A minibinder for an OB-fold protein, variant by variant

A tryptophan sat on one of the target's strands, offering a broad aromatic face on a surface otherwise rich in arginines and polar side chains. The target was a nucleic acid binding OB-fold protein of the tRNA/helicase type from Thermoproteota, possibly a single domain of it.

Target sequence: MSSNPSQEASPPTNIMDLKPGMEKVSVKARVIKAEAPRVIRTRNGPRTISNAVLGDETGRVEATLWGEKAGTLKEGDAVEVHGAWTTEFRGKVQLNIGRSSEVVRIDSGSVPEASEIPENSPTAPPGSGGPSRPPRRPFGGRRGFRRSDTGESDE

Starting binder: QLEHLRMYFNFGGRFSARQRRLIRQVGRDYLEDLRNARSGEEQRIAFLAYSAILREDYGVLASEYRLVQ

Modelled complex:
């Protein structure tokens, strides 16, 4: 029998310390708001999501639950999330909880009540992901015009 | 505005040429859905959906792409 790793999860991160681009994120939080799941139609196929707001003693973060995780949280739940990742949209950090993530219900007394949670939210550093950097030309050729290989998704 | 936005991918070496082509198509789909969005909320929803598509279906980390103008 192979042994199960018993403590792979990172220690919980304070919500106000979340930054964009973090991987394998753990948070311990109160579910402040939880919306019903919905199907989002995209040109790349449908996806099921639900939106939530999670909070700890430091602040609040918008969260999105994907696929089978969607709709599984209820307002007032106390949870510990593992294996989440963060992104940034319009200067605000977003927490993503998907297929590879784990959500565990925890004792309600181990996190503050929603009324005790500050309304602060983590924000992105200036310029991260914003429309401020022009596409680069390919290195290996002459300069003179074109989009780089990494920038060719626009058409 | 949105019609000038582009997806910029910085893949490093872990994707094949075919995978990069598929991922770039996802990026084109994302830009089209952003362009067709009628509100800031629809733009946010497109962002969320495509962030998950890139991450969960294709293994593209958030640090490996961004929107640029």
């Amino acid at each position: 029998m192979s042994s199960n790793p018993s403590q792979e999860a990172s220690p919980p991160t304070n919500i106000m310390d979340l930054k964009p681009g973090m991987e394998k994120v753990s948070v311990k939080a109160r579910v402040i708001k939880a919306e019903a799941p919905r199907v989002i139609r995209t040109r790349n196929g449908p996806r099921t999501i639900s939106n939530a707001v999670l909070g700890d003693e430091t602040g609040r973060v918008e969260a999105t639950l994907w696929g089978e995780k969607a709709g599984t949280l209820k307002e007032g739940d106390a949870v510990e999330v593992h294996g989440a990742w963060t992104t940034e949209f319009r200067g605000k950090v977003q927490l993503n909880i998907g297929r590879s993530s784990e959500v565990v219900r925890i004792d309600s007394g181990s996190v503050p009540e929603a009324s005790e949670i500050p309304e602060n939210s983590p924000t992105a550093p200036p310029g991260s992901g914003g429309p401020s950097r022009p596409p680069r030309r390919p290195f290996g050729g002459r300069r003179g015009f074109r989009r780089s290989d990494t920038g060719e998704s626009d058409e | 505005q949105l019609e000038h936005l582009r997806m910029y991918f910085n893949f490093g070496g872990r994707f094949s040429a075919r995978q990069r082509r598929l991922i770039r198509q996802v990026g084109r789909d994302y830009l089209e859905d952003l362009r067709n969005a009628r509100s800031g909320e629809e733009q946010r929803i497109a962002f969320l959906a495509y962030s998950a598509i890139l991450r969960e279906d294709y293994g593209v980390l958030a640090s490996e792409y961004r929107l640029v103008q």

In the 69-residue starting binder, helix 2 lay across that tryptophan, target W66, and made salt bridges on either side. Helix 1 met the target loop carrying R43 and N44. All structures and shifts in binding came from computation, not experiment. Each variant was built on, and compared with, the best design up to that point, called the reference.

The first variant, R24K/L48F/Y58R, was predicted to be damaging. On helix 2, L48 had rested on target W66, and the larger phenylalanine also reached target F89 and Q94. Binder R58 turned a glancing contact with target N44 into a hydrogen bond, while position 24 had no lasting partner either way. The binder shifted, so the added contacts may have come at the expense of overall fit.

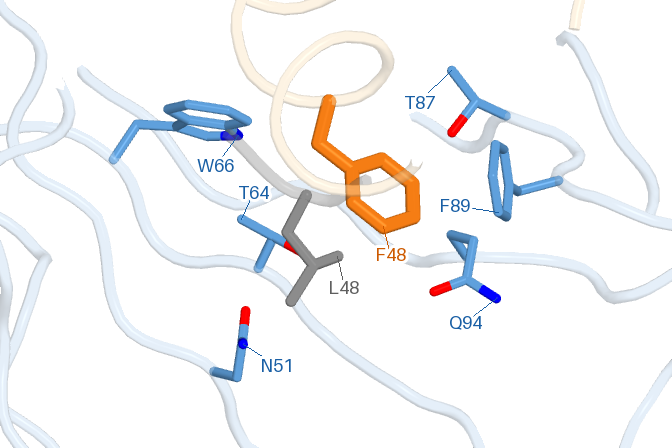
L48F among target N51, T64, W66, T87, F89 and Q94, with the old side chain in gray, the new one in orange and target residues in blue. In every panel, a dashed line is a polar contact in that particular model; the text counts only contacts that most of the models share.

D29E/F47R/R55M was predicted to be severely damaging, and the binder could no longer be placed reliably. In the reference, D29 had hydrogen-bonded to target N44, F47 had lain against target T87, E88 and F89, and R55 had formed a salt bridge with target E23. Losing aromatic packing and a charge pair together was a plausible cause.

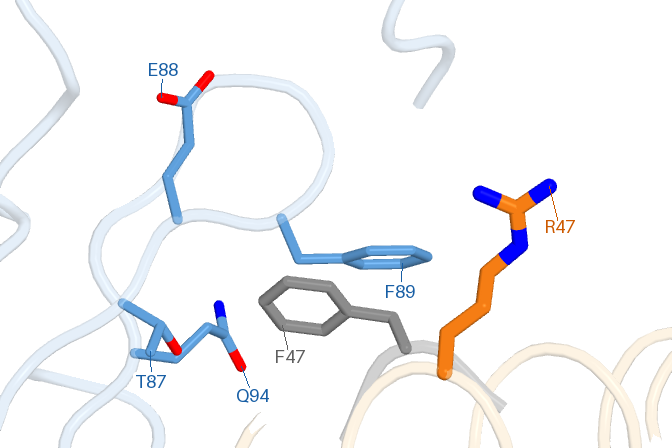
F47R beside target T87, E88, F89 and Q94.

Y30F/D33A, both on helix 1, came out as advantageous in the prediction and became the reference. Neither ring at position 30 engaged the target steadily, and alanine gave up the hold of D33 on target R43. As the binder moved, its R44 gained hydrogen bonds to target N51 and Q94, and its E41 exchanged target R38 for N51. The benefit may have come from this repositioning.

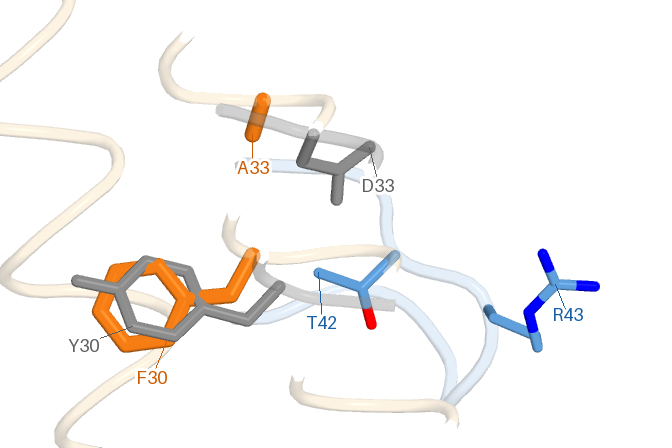
D33A and Y30F with target T42 and R43.

L48T/L67Q was predicted to be tolerated, with no net gain, and the reference stood. Threonine kept the leucine's contact with target T64 but not with Q94. On strand 2, Q67 lost a faint contact with the target's tail at G130 to S132. A smaller, uncharged side chain seemed acceptable at position 48.

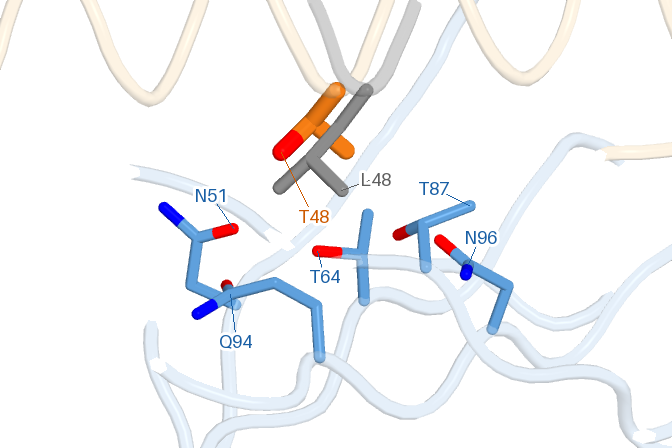
L48T near target N51, T64, T87, Q94 and N96.

For Y50K/I53F/D57G, the predicted effect was severely damaging, with no dependable model of the complex. These helix 2 positions had all been engaged: Y50 with target T42, I53 with target T42 and R47, and D57 in salt bridges with target R47 and R99. Removing an acid and adding a lysine near arginines probably hurt, and glycine may also have weakened the helix.

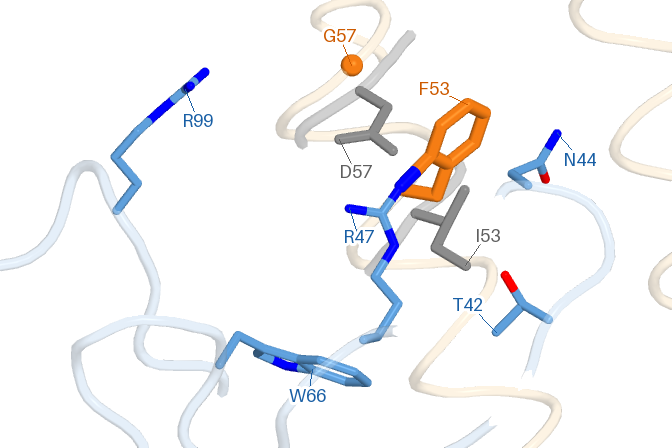
I53F and D57G with target T42, N44, R47, W66 and R99.

M7F/E32A/A62P left predicted binding essentially unchanged and was not kept. Binder positions 7 and 32 had no persistent partner before or after. In the loop following helix 2, proline settled against target T87, which alanine had only grazed, but the closer contact brought this combination no overall benefit.

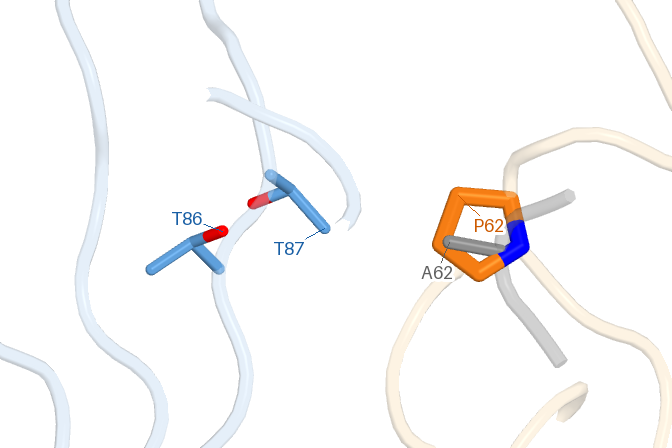
A62P next to target T86 and T87.

A62K/Q69E was predicted to be strongly damaging. The binder shifted, with K62 brushing target E23 instead of T86 and T87, and the terminal E69 losing a slight contact with target S132. Such marginal contacts did not explain so large a loss.

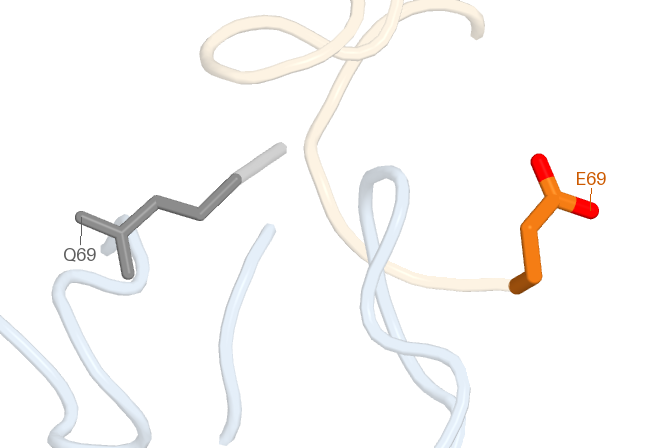
Q69E, with the old binder laid onto the new pose and no target residue near enough to draw.

The prediction for D29Q/F47W/A62Q was damaging. Binder W47 kept the phenylalanine's partners and extended to target G130 and P131, while Q62 hydrogen-bonded to the backbone of target E88. However, Q29 lost the salt bridge to target R43, and the displaced binder gave up its hydrogen bonds to target N51. The new contacts apparently did not make up for the disturbance.

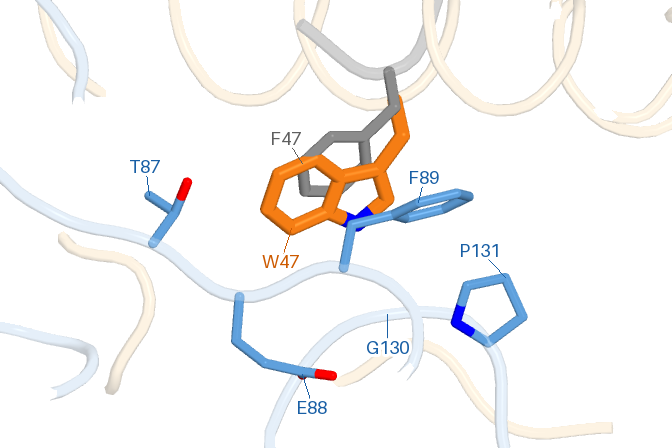
F47W with target T87, E88, F89, G130 and P131.

R44N, alone on helix 2, was predicted to be tolerated and did not replace the reference. The arginine had reached target N51, E62, F89 and Q94, whereas the shorter asparagine held only a hydrogen bond to Q94. New contacts elsewhere, including binder Q43 against target F89, may have compensated. Even a well-connected side chain could be replaceable.

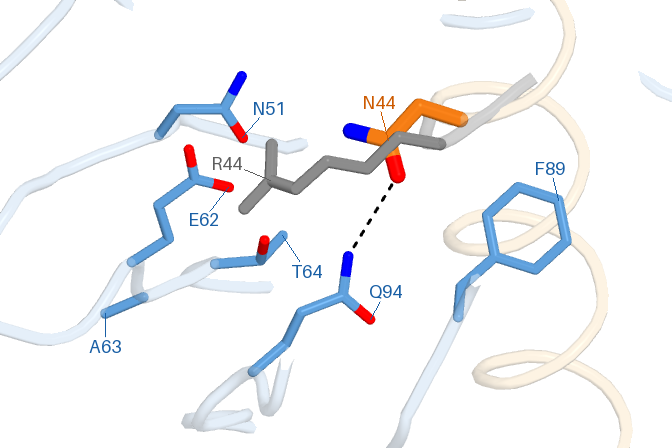
R44N among target N51, E62, T64, F89 and Q94.

L67W was neutral in the prediction and was set aside. The leucine had skimmed the target's tail, while tryptophan leaned on target F89. The binder moved and lost its hydrogen bonds to target N51, which may have cancelled the value of the aromatic contact.

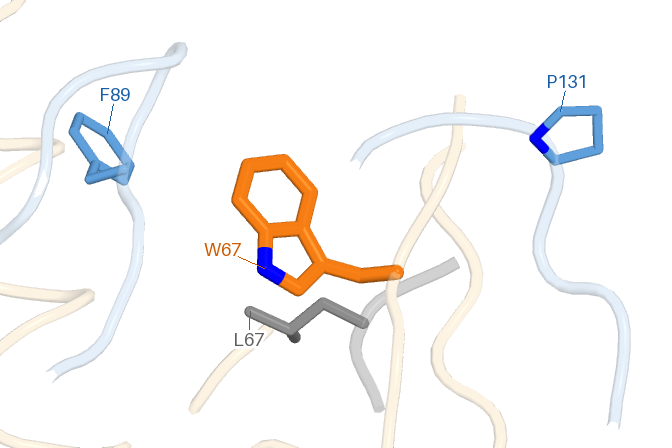
L67W with target F89 and P131.

N36D was predicted to be advantageous and was carried forward. This helix 1 position had no stable contact in either form, but nearby binder E32 gained a salt bridge to target R43, and Y50 a hydrogen bond to that arginine's backbone. Extra negative charge probably made the helix a better partner for the basic loop.

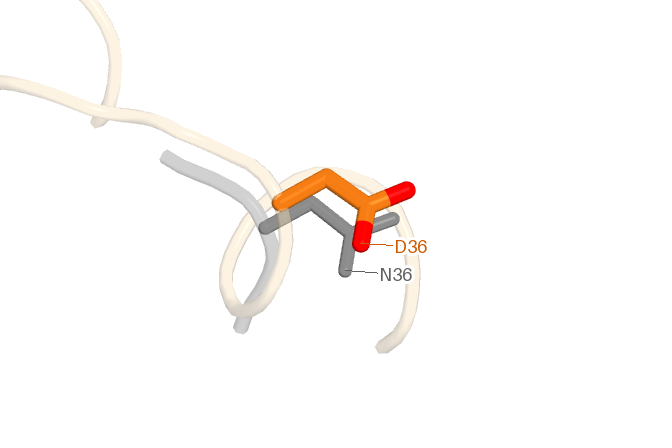
N36D, with no target residue close enough to be shown.

D29N was tolerated, with predicted binding level with the reference, which stayed in place. Asparagine remained against target R43 and traded the salt bridge for a hydrogen bond to target N44, while binder Y58 lost its own bond to N44. The exchange of polar contacts appeared roughly even.

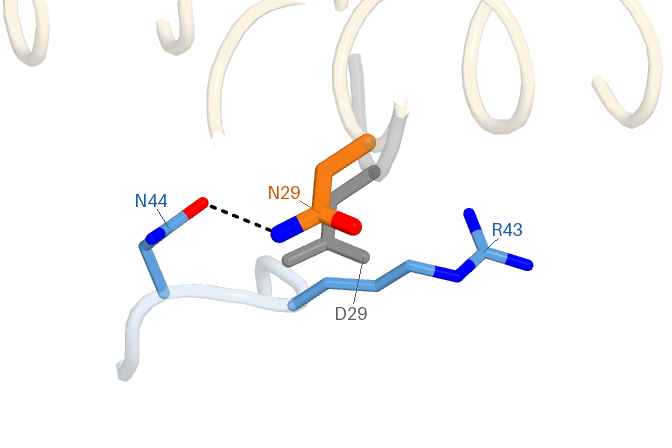
D29N beside target R43 and N44.

Q43Y/Y58T, at opposite ends of helix 2, was predicted to be damaging. Tyrosine at 43 lay against target F89 in place of a hydrogen bond to target R90, and threonine at 58 lost the bond to target N44. The binder also shifted, drawing its L48 off target W66. The helix ends may have helped keep its middle seated.

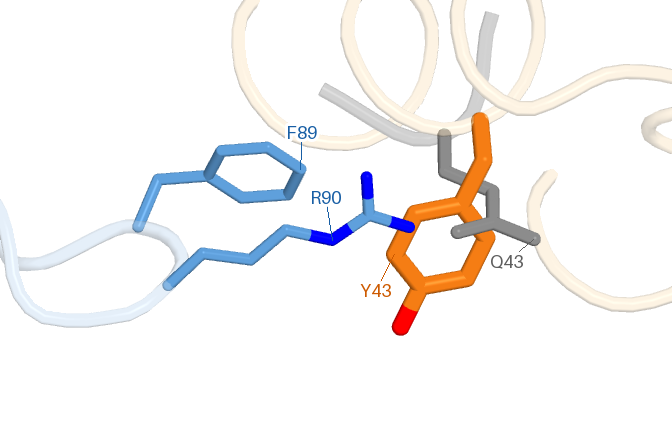
Q43Y with target F89 and R90.

Y50N was predicted to be severely damaging. Tyrosine had rested on target T42 and hydrogen-bonded to the backbone of target R43, whereas asparagine found no steady partner. The binder moved, and its E56 and D57 lost bonds to target R99. In this setting, the shorter side chain seemed unable to hold the loop.

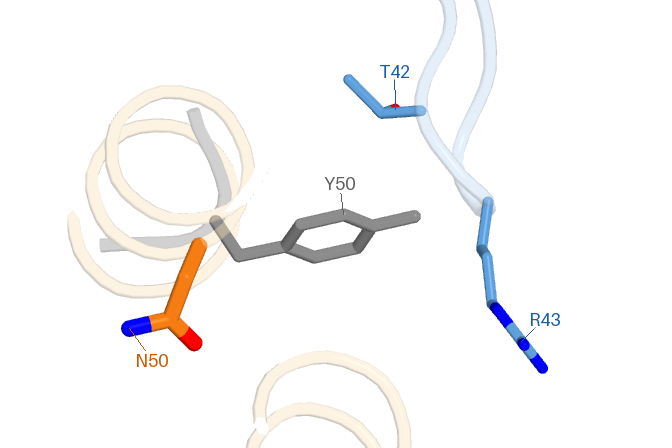
Y50N near target T42 and R43.

Y8I, on strand 1, was predicted to be tolerated, leaving the reference as it was. Neither side chain stayed in touch with the target, which may be why the substitution mattered so little. The binder shifted and its E56 picked up a hydrogen bond to target S100, to no net effect.

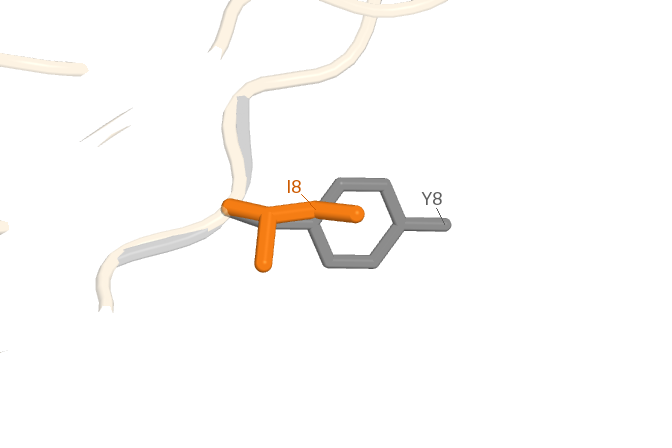
Y8I, with the old binder superimposed on the new pose and no target residue within drawing range.

A33D/Y50N was predicted to be advantageous, and the pair entered the reference. The restored D33 lay against target T42 and R43, with a salt bridge to the arginine and a hydrogen bond to its backbone. Binder N50 now hydrogen-bonded to target N44, as did the backbone of binder V26. Adding A33D thus turned a large predicted loss into a gain. Aspartate may have taken over the tyrosine's grip on the loop, although its effect alone on this reference was not tested.

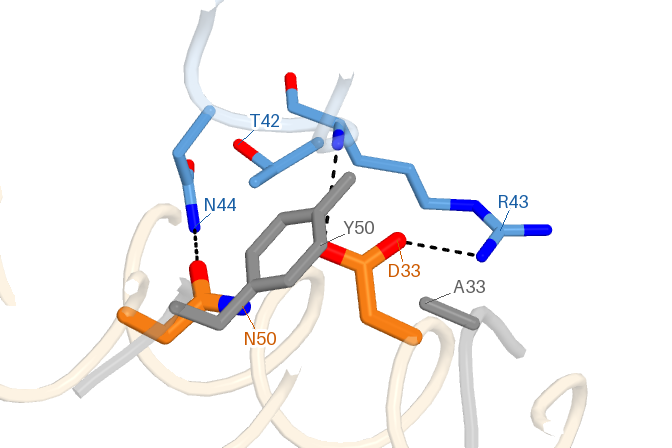
Y50N and A33D with target T42, R43 and N44.

With D33L/L48E, the predicted effect was severely damaging. Leucine at 33 could not form the aspartate's polar bonds and only skimmed target R41 and T42, and helix 1 lost its backbone hydrogen bonds to the loop. Glutamate at 48 lay against target T64 and W66, where leucine had met W66 and Q94. Enclosing a charge with no salt bridge was probably costly, though either substitution could have caused the loss.

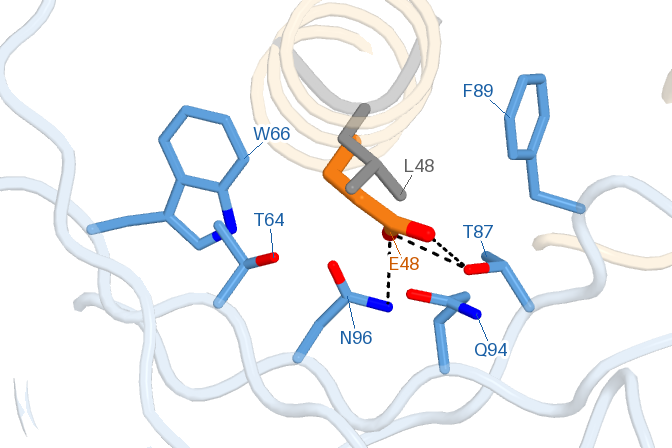
L48E among target T64, W66, T87, F89, Q94 and N96.

V26A/D29N/A62P emerged as advantageous in the prediction and was adopted. Alanine kept the backbone hydrogen bond to target N44 but lost the valine's packing, while binder N29 stayed against target R43 and now also touched and hydrogen-bonded to N44. Proline again closed up against target T87. D29N and the variant containing A62P had both been neutral earlier, so the gain may have depended on V26A, the combination or the rearranged loop contacts.

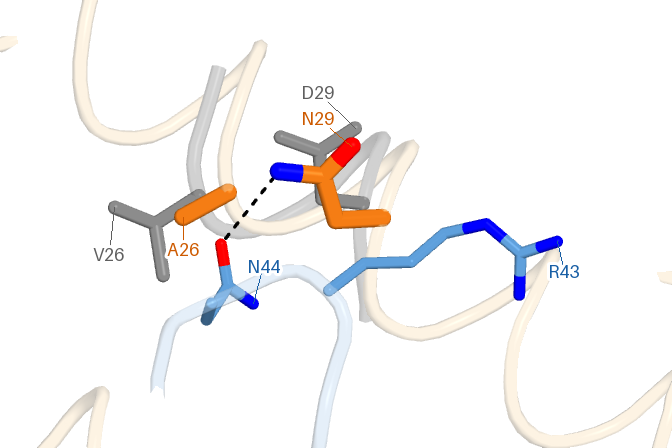
D29N and V26A beside target R43 and N44.

That variant was the best overall. It differed from the start by V26A/D29N/Y30F/N36D/Y50N/A62P and was predicted to bind far better, with a confidently modelled interface.

Final binder: QLEHLRMYFNFGGRFSARQRRLIRQAGRNFLEDLRDARSGEEQRIAFLANSAILREDYGVLPSEYRLVQ

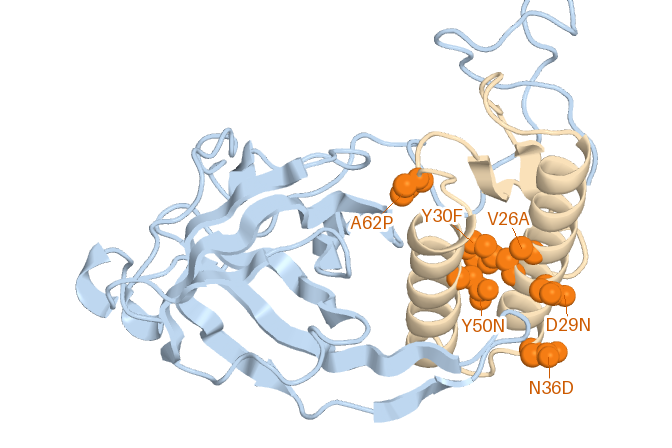
The whole final complex, with the target in pale blue, the binder in pale orange and side chains that differ from the start as orange spheres.

The predictions favored a helix 2 with a compact, nonpolar middle: L48, A49 and A52 over target W66, flanked by F47 on target F89 and I53 against target T42 and R47. Around that core they favored complementary charges, with binder R55 at target E23 and the acidic E56 and D57 at target R47 and R99. Most of these positions were changed only in combination or not at all, so their individual shares remained uncertain.

At the target's R43 and N44 loop, the preferred partners were acids at binder positions 33 and 36 and asparagines at 29 and 50, with N50 favored only alongside D33. The predictions argued against variants that put a charge at 47 or 48, enlarged the side chains at 47, 48 or 53, removed the acid at 57, or shortened Y50 with nothing else to take its place on the loop.